# Substitutions in a nanobody against a DUF2442 protein

The target is a bacterial DUF2442 domain-containing protein.

Target sequence: MLHITSAKYLSGYKLWIAFDDGTSGEVDLANELKGSMFEPLKDLAEFQNVSVDPELETIVWPNGADLAPEFLKALQSKQSV

Starting nanobody (both chains are numbered sequentially): QVQLVQSGGGLVQAGGSLRLSCAASVRDLSNYLMGWYRQAPGKQRELVADITEGGSTDYADSGKGRFTISRDNAKNTVYLQMNRLKPEDTAVYYCHALNKSSPSGEAWGQGTQVTVSS

Computed backbone of the complex, before any changes:
């Protein structure tokens, strides 16, 4: 089971994500904030309020939005050079 | 849970084309990473292509340049266009959906046979 161990805001809609498998990297969420739960996060002030939830062991925002570690890994892979 | 119903597939001669379709039983696919996997006899199931709601794609090297994944969110459907098919593309093809949010969950279509004759 994949988990997020840390997350850090970089710039724009980019985050640095560390996984418990020992890997880490950048993800860009600019094109992934669609739908009623994620549209509010297009406001960068709200987007920057990301944290790692210790129970879900993934990233969450105060409005209840979250992203699964498996999705973040897949997105990172697509965006890697 | 998401139910995935596939259509398309069949027998085609090498060099031909097929389009696979996968319809999902949800009102909104935006919460899912959608993809296609395939499994040939005696081999592990492998990714063919996937696509995020935002349009970011990944393609396995074996189909890169020949296969195109797309999604029509209004119809809750994802497609795989396969061109210049080769006998090596013969496999059962599976539609796949990965929930973007926790708890993570995935769903698989029933599978469709693609057979490419030389």
């Amino acid at each position: 089971m994949l988990h997020i161990t840390s997350a850090k805001y970089l710039s724009g809609y980019k985050l640095w994500i560390a996984f418990d498998d020992g890997t880490s990297g950048e993800v860009d969420l600019a094109n992934e904030l669609k739908g009623s739960m994620f549209e509010p996060l297009k406001d960068l002030a709200e987007f920057q309020n990301v944290s790692v939830d210790p129970e879900l062991e993934t990233i969450v925002w105060p409005n209840g939005a979250d992203l699964a570690p498996e999705f973040l890994k897949a997105l990172q892979s697509k965006q890697s050079v | 849970q998401v139910q995935l119903v596939q259509s398309g597939g069949g027998l085609v001669q090498a060099g031909g084309s097929l389009r696979l379709s996968c319809a999902a039983s949800v009102r909104d696919l935006s919460n899912y990473l959608m993809g296609w996997y395939r499994q040939a006899p005696g081999k592990q199931r492998e990714l063919v292509a996937d696509i995020t709601e935002g349009g970011s794609t990944d393609y396995a090297d074996s189909g890169k340049g020949r296969f195109t994944i797309s999604r029509d969110n209004a119809k809750n459907t994802v497609y795989l266009q396969m061109n210049r098919l080769k006998p090596e593309d013969t496999a059962v093809y599976y539609c796949h959906a990965l929930n973007k949010s926790s708890p993570s969950g995935e769903a698989w279509g029933q599978g469709t046979q693609v057979t490419v004759s030389s």

All structures and changes in binding described here are computational predictions, not experimental observations.

## Step 1

Q: The starting nanobody is the reference until a variant beats it. What happens when its CDR3 changes Lys100 to Arg?

A: The variant ranks far lower, with no reliable placement on the target. Lys100 lies against the target's Phe38, Leu67 and Phe71 and hydrogen-bonds to the backbone at Glu32 and Ala68. Arginine keeps the charge, but its broad tip may not fit this hydrophobic patch.

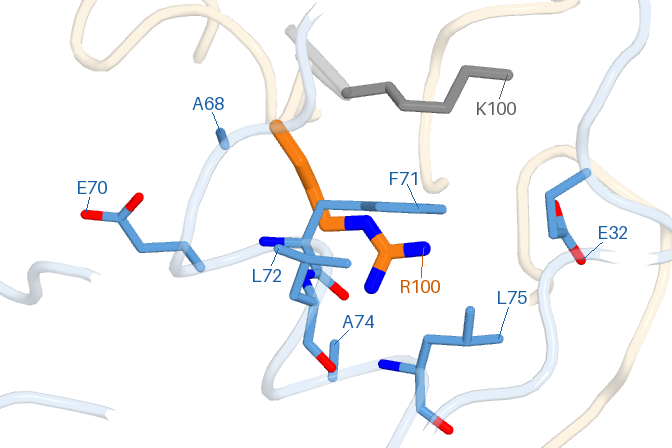
Lys100 to Arg, overlaid on the reference pose near target Glu32, Ala68 and Phe71, with the old side chain gray, the new one orange and target residues blue. In every panel, a dashed line is a polar contact in that particular model; the text follows the consensus of the predictions, so the two can differ.

## Step 2

Q: How does the nanobody fare with Asn31 to Gly in CDR1 and Glu53 to Gln in CDR2?

A: It comes out ahead in the prediction and becomes the reference. Glu53 puts a negative charge beside the target's Glu32, whereas neutral Gln53 hydrogen-bonds to that residue's backbone and still touches Lys34. Gly31 gives up only a faint contact with target Phe38. Relieved repulsion is a plausible explanation, though neither substitution is tested alone.

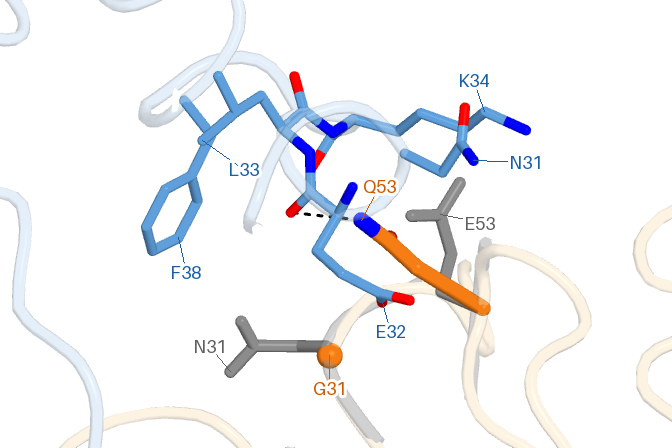
Glu53 to Gln and Asn31 to Gly, with target Glu32, Lys34 and Phe38.

## Step 3

Q: What follows from Lys100 to Gly with Ser101 to Arg, both in CDR3?

A: The pair falls far behind in the prediction. Arg101 reaches the target's Phe38 and Gly64 and forms a salt bridge with Asp66, whose backbone Ser101 bonded. But Gly100 keeps only the backbone bond to Ala68, and the nanobody's Ser102 loses a bond to Asp66. Uncovering the hydrophobic patch may cost more than arginine adds.

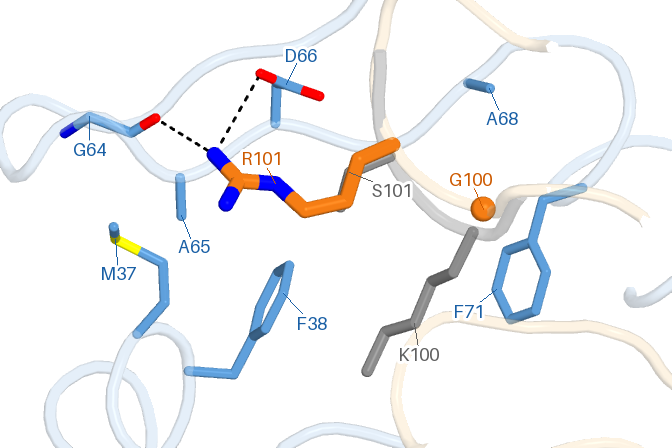
Lys100 to Gly and Ser101 to Arg, with target Phe38, Gly64, Asp66 and Ala68.

## Step 4

Q: How do Ser56 to Ala in CDR2, plus Leu98 to Ile and Ser102 to Ile in CDR3, compare with the reference?

A: They underperform badly in silico, leaving the binding mode uncertain. In the reference, Ser56 touches target Lys78, Leu98 meets Glu70, and Ser102 hydrogen-bonds to Asp66. Isoleucine has no hydroxyl to offer Asp66, but any of these substitutions could be responsible.

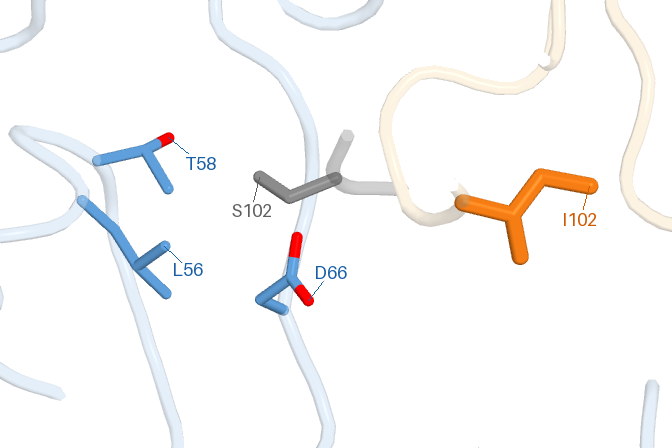
Ser102 to Ile, overlaid on the reference pose near target Leu56, Thr58 and Asp66.

## Step 5

Q: What if CDR3 takes Asn99 to Val, Lys100 to Gly and Ser101 to Arg?

A: This variant ranks lower. The nanobody settles differently, with Arg101 lying against the target's Met1, Leu56, Thr58 and Pro69 and pairing with Glu70. Val99 and Gly100 make only glancing contacts, and the nanobody's Ser102 and Ser104 lose bonds to Asp66 and Glu70. Val99, the only difference from step 3, softens that setback.

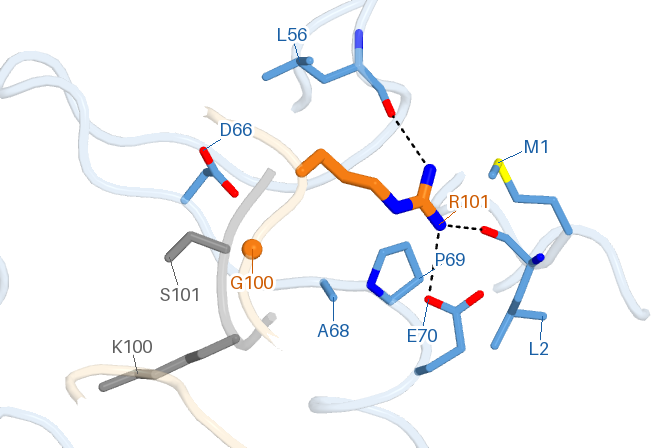
Ser101 to Arg and Lys100 to Gly near target Met1, Asp66 and Glu70, with the old binder overlaid on the new pose.

## Step 6

Q: And if Gly54 to Ser in CDR2 accompanies Lys100 to Gly and Ser101 to Arg?

A: The design ranks far lower and cannot be docked dependably. Gly54 bonds to target Glu32 through its backbone, so both binding loops are disturbed. The CDR3 pair already fares poorly in step 3, which obscures the role of Ser54.

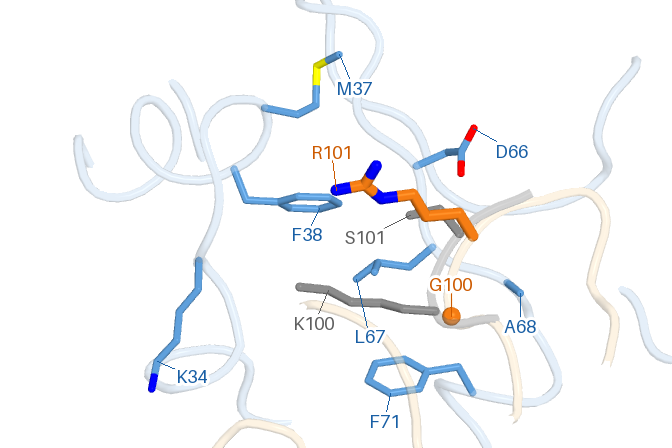
Lys100 to Gly and Ser101 to Arg, with target Phe38, Asp66 and Phe71.

## Step 7

Q: What does Gly54 to Ser do alone?

A: It comes out behind in the prediction. Ser54 only brushes the target's Asn31 and Lys34, and the bond to Glu32 disappears, as do those from neighbouring Thr52 and Gln53. A new salt bridge from the nanobody's Lys100 to Glu32 does not compensate. The CDR2 turn may need glycine's small size or backbone freedom.

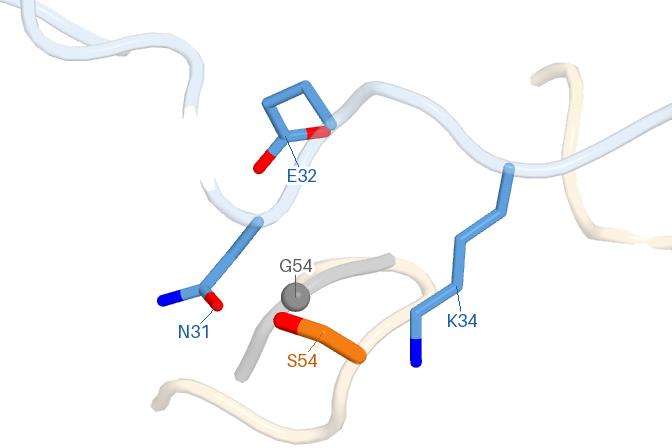
Gly54 to Ser, with target Asn31, Glu32 and Lys34.

## Step 8

Q: What is the effect of Asp50 to Trp in CDR2 with Ser101 to Thr in CDR3?

A: The variant underperforms by a wide margin in silico, and its placement is unreliable. Tryptophan replaces Asp50's salt bridge to target Lys78 with uncharged bulk, while threonine adds a methyl beside target Asp66. The former looks more disruptive, but their effects are not separated.

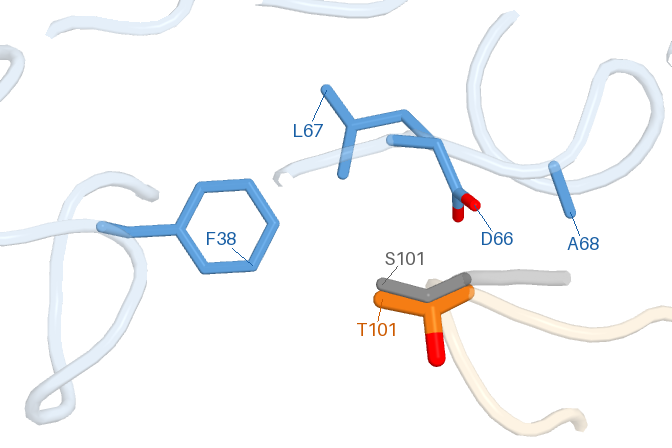
Ser101 to Thr, with target Phe38, Asp66, Leu67 and Ala68.

## Step 9

Q: How does Gly54 to Ile fare in CDR2?

A: It ranks far lower, and no trustworthy complex emerges. Branched isoleucine does worse than serine in step 7, suggesting that side-chain bulk keeps this turn from bonding to the target's Glu32.

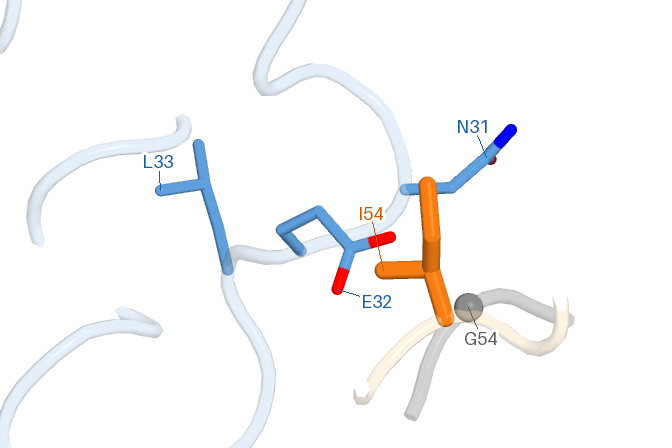
Gly54 to Ile, overlaid on the reference pose near target Asn31 and Glu32.

## Step 10

Q: What about Ser56 to Arg, further along CDR2?

A: The prediction puts it far behind, without a settled binding mode. Ser56 rests against the target's Lys78, so a long, positive side chain could bring both crowding and repulsion.

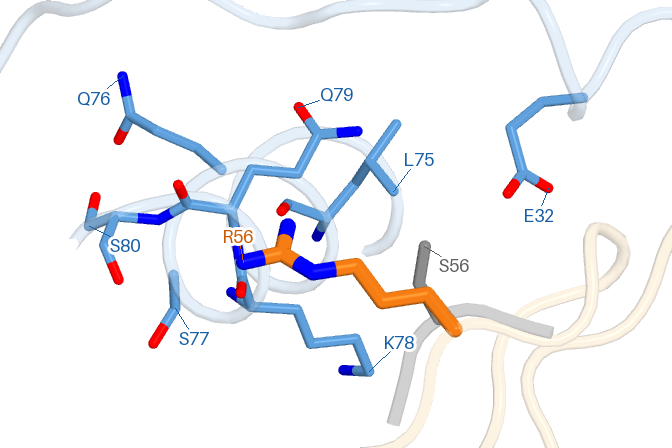
Ser56 to Arg, overlaid on the reference pose near target Glu32, Leu75 and Lys78.

## Step 11

Q: What comes of Ser30 to Arg in CDR1 with Leu98 to Glu in CDR3?

A: The pair ranks far lower and has no dependable position on the target. Ser30 skims target Lys34 and Gly35, while Leu98 contacts Glu70. Each substitution would put like charges close together, so either might be at fault.

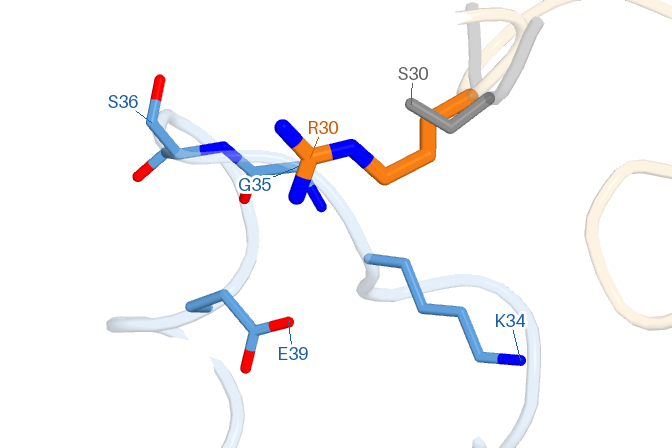
Ser30 to Arg, overlaid on the reference pose near target Lys34, Gly35 and Glu39.

## Step 12

Q: How does CDR3 respond to Lys100 to Ile and Ser101 to Trp?

A: The variant outperforms the reference in silico and replaces it. Ile100 keeps the contacts with target Leu67 and Phe71 and the backbone bond to Ala68, while Trp101 only grazes the target. Phe71 loses the nanobody's Leu33 but gains its Thr52 and Gln53. An uncharged side chain may suit this patch better than lysine, though Ile100 does not arrive alone.

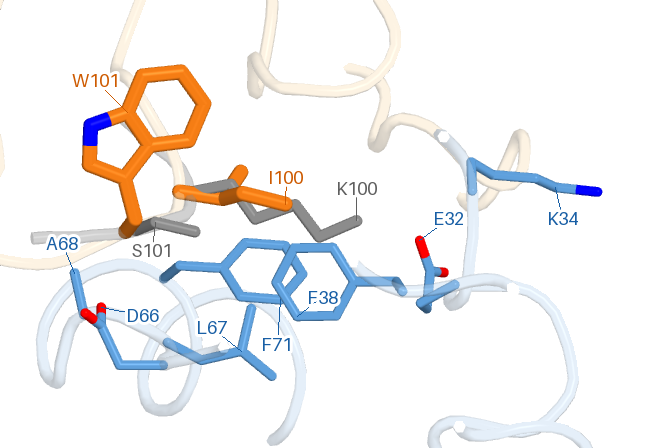
Lys100 to Ile and Ser101 to Trp, with target Asp66, Leu67, Ala68 and Phe71.

## Step 13

Q: What happens with Ile100 to Gly and Trp101 to Tyr?

A: The design drops far behind in the prediction. Tyr101 meets the target's Phe38 and Leu67, but Gly100 retains just the backbone bond to Ala68. As in step 3, losing hydrophobic contact with Phe71 is a likely cost.

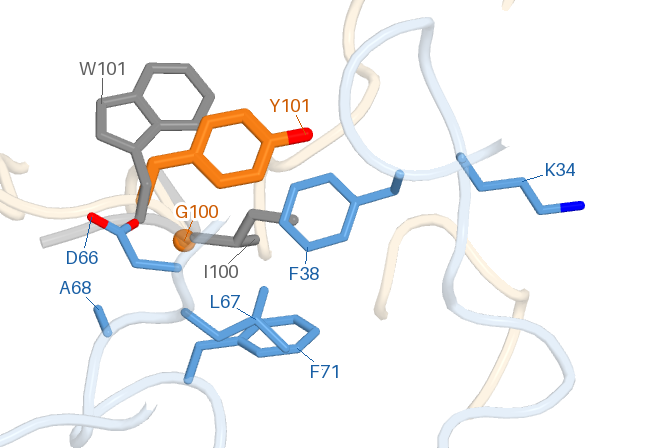
Ile100 to Gly and Trp101 to Tyr, with target Phe38, Leu67 and Phe71.

## Step 14

Q: How does Trp101 to Arg fare on its own?

A: It ranks higher and is the new reference. Where tryptophan makes little contact, Arg101 lies along the target's Met37 and Phe38, bonds to the Gly64 backbone and forms a salt bridge with Asp66. These gains apparently outweigh a lost bond between the nanobody's Ser104 and Glu70. This design differs from step 3 only at position 100, so isoleucine beats glycine in this setting.

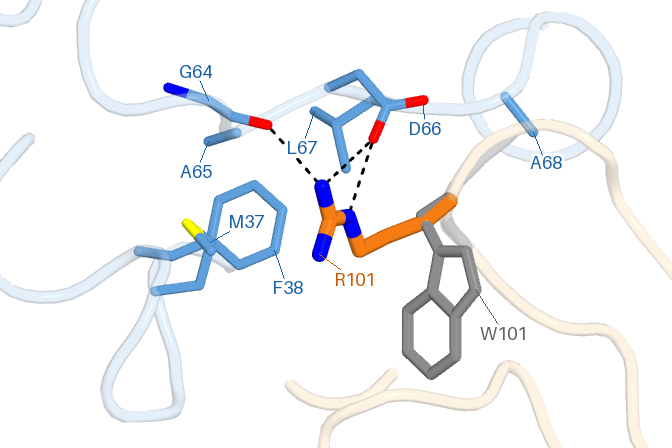
Trp101 to Arg, with target Met37, Phe38, Gly64 and Asp66.

## Step 15

Q: What results from Asp58 to Ser in CDR2 and Ser102 to Val in CDR3?

A: The variant underperforms heavily in silico, with its docking left in doubt. Asp58 offers a negative charge beside target Lys78, and Ser102 bonds through its backbone to Asp66. Lost attraction or crowding by valine could each explain the result.

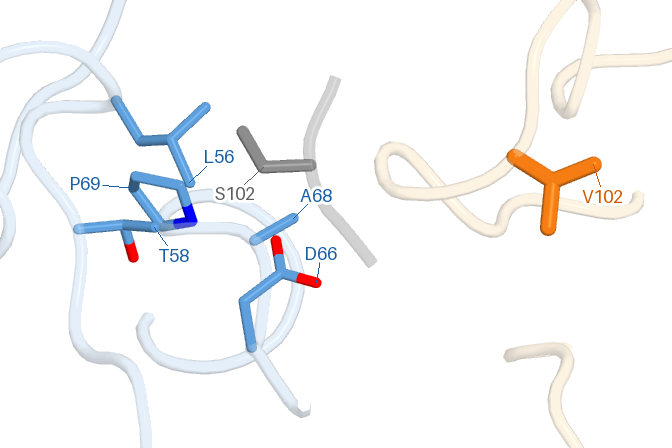
Ser102 to Val, overlaid on the reference pose near target Thr58, Asp66 and Pro69.

## Step 16

Q: How do Arg101 to Ser and Ser102 to Gly compare with the reference?

A: Together they come out behind in the prediction. Gly102 preserves the backbone bond to target Asp66, but Ser101 merely touches that residue. The nanobody's Ile100 loses Leu67, while its Ser104 regains Glu70. The loss of arginine's reach and salt bridge is the likelier cause.

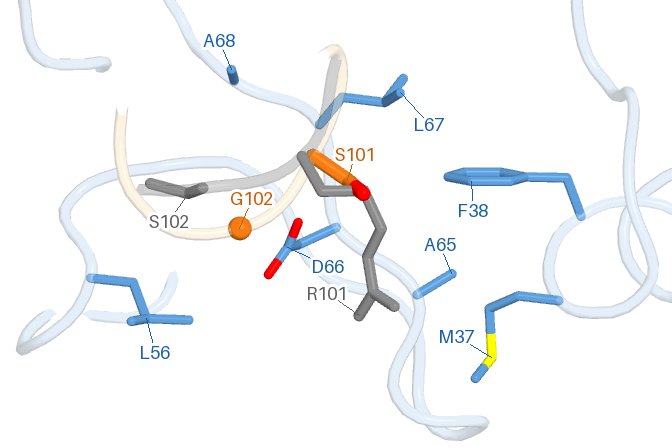
Arg101 to Ser and Ser102 to Gly, with target Met37, Phe38 and Asp66.

## Step 17

Q: What follows from Leu33 to Met in CDR1, with Asn99 to Val and Ile100 to Gly in CDR3?

A: The combination outperforms the reference in silico and is carried forward. Met33 rests against the target's Phe71 and Ala74, which Leu33 only skims. Val99 contacts Phe38 and takes over the backbone bond to Ala68, leaving Gly100 little contact. Arg101 now pairs with Glu70.

This design differs from the lower-ranked one in step 5 only by Met33, so methionine matters in this setting. Its flexible side chain may supply the cover for Phe71 that glycine removes.

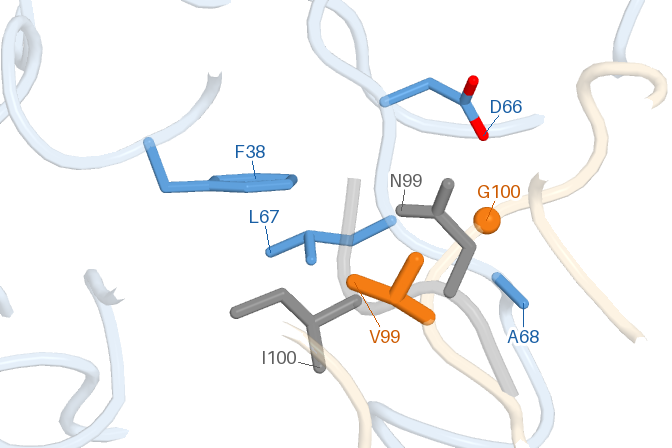
Ile100 to Gly and Asn99 to Val near target Phe38, Leu67 and Ala68, with the old binder overlaid on the new pose.

## Step 18

Q: What is the effect of Ser30 to Pro in CDR1 with Thr52 to Gly in CDR2?

A: The variant ranks far lower and finds no convincing fit. Glycine removes the Thr52 side chain, which bonds to target Glu32 and touches Lys78. Ser30 has only faint contacts, but proline could distort its loop, so the cause stays open.

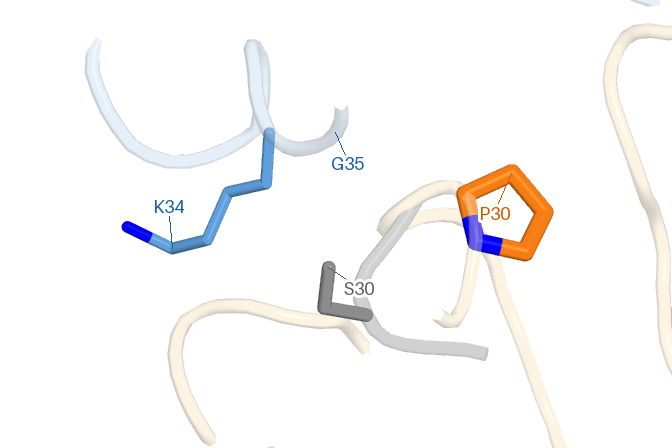
Ser30 to Pro, overlaid on the reference pose near target Lys34 and Gly35.

## Step 19

Q: What does Arg101 to Gln do in CDR3?

A: It comes out far behind in the prediction. Arg101 touches the target's Met1, Thr58, Ala68 and Pro69, bonds to Leu2 and Asp66, and forms a salt bridge with Glu70. Shorter, neutral Gln101 contacts only Phe38 and Asp66. The nanobody repositions, and its Gln53 loses Glu32 and Lys34, suggesting that arginine helps anchor the whole interface.

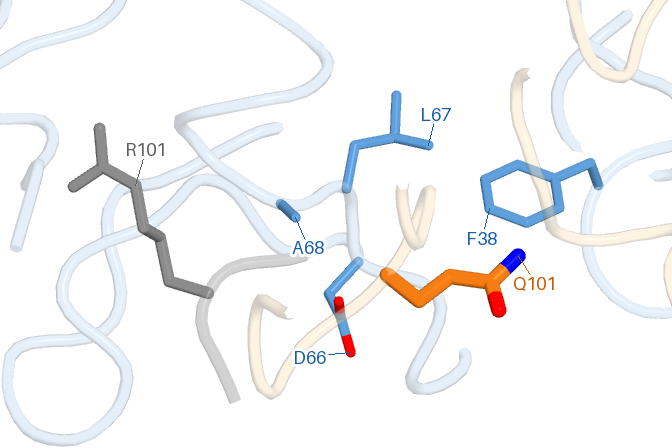
Arg101 to Gln near target Phe38, Asp66 and Ala68, with the old binder overlaid on the new pose.

## What the predictions favor

The best design comes from step 17. It ranks far higher than the start, has a confidently predicted interface, and carries Gly31, Met33, Gln53, Val99, Gly100 and Arg101.

Final sequence: QVQLVQSGGGLVQAGGSLRLSCAASVRDLSGYMMGWYRQAPGKQRELVADITQGGSTDYADSGKGRFTISRDNAKNTVYLQMNRLKPEDTAVYYCHALVGRSPSGEAWGQGTQVTVSS

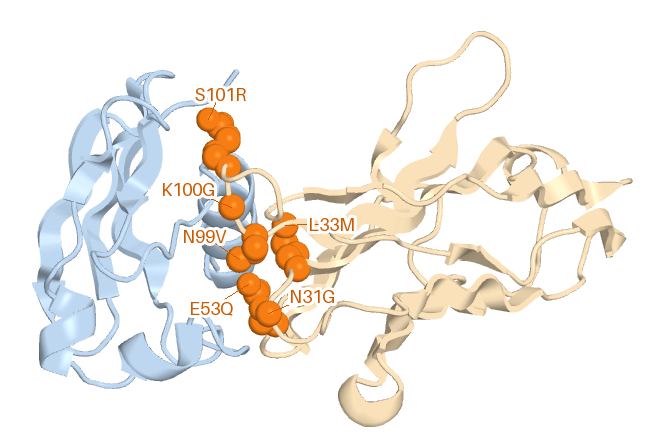
The final complex, with the target pale blue, the nanobody pale orange and side chains that differ from the start as orange spheres.

The predictions favor hydrophobic cover for the target's Phe38, Phe71 and Ala74, supplied by the nanobody's Met33, Leu98 and Val99, along with a backbone bond to Ala68. Near the target's acidic Asp66 and Glu70, they favor a long, positive Arg101 followed by a small Ser102. Target Glu32 is best met by neutral, polar Thr52 and Gln53 and the bare backbone of Gly54, while target Lys78 is matched by acidic Asp50 and Asp58.

They disfavor a side chain at nanobody position 54, arginine at 56 or 100, and glycine at 100 unless other residues take over its hydrophobic contacts. Like charges facing the target's Glu32, Glu70 or Lys78 also look best avoided, though much of that evidence comes from combined substitutions.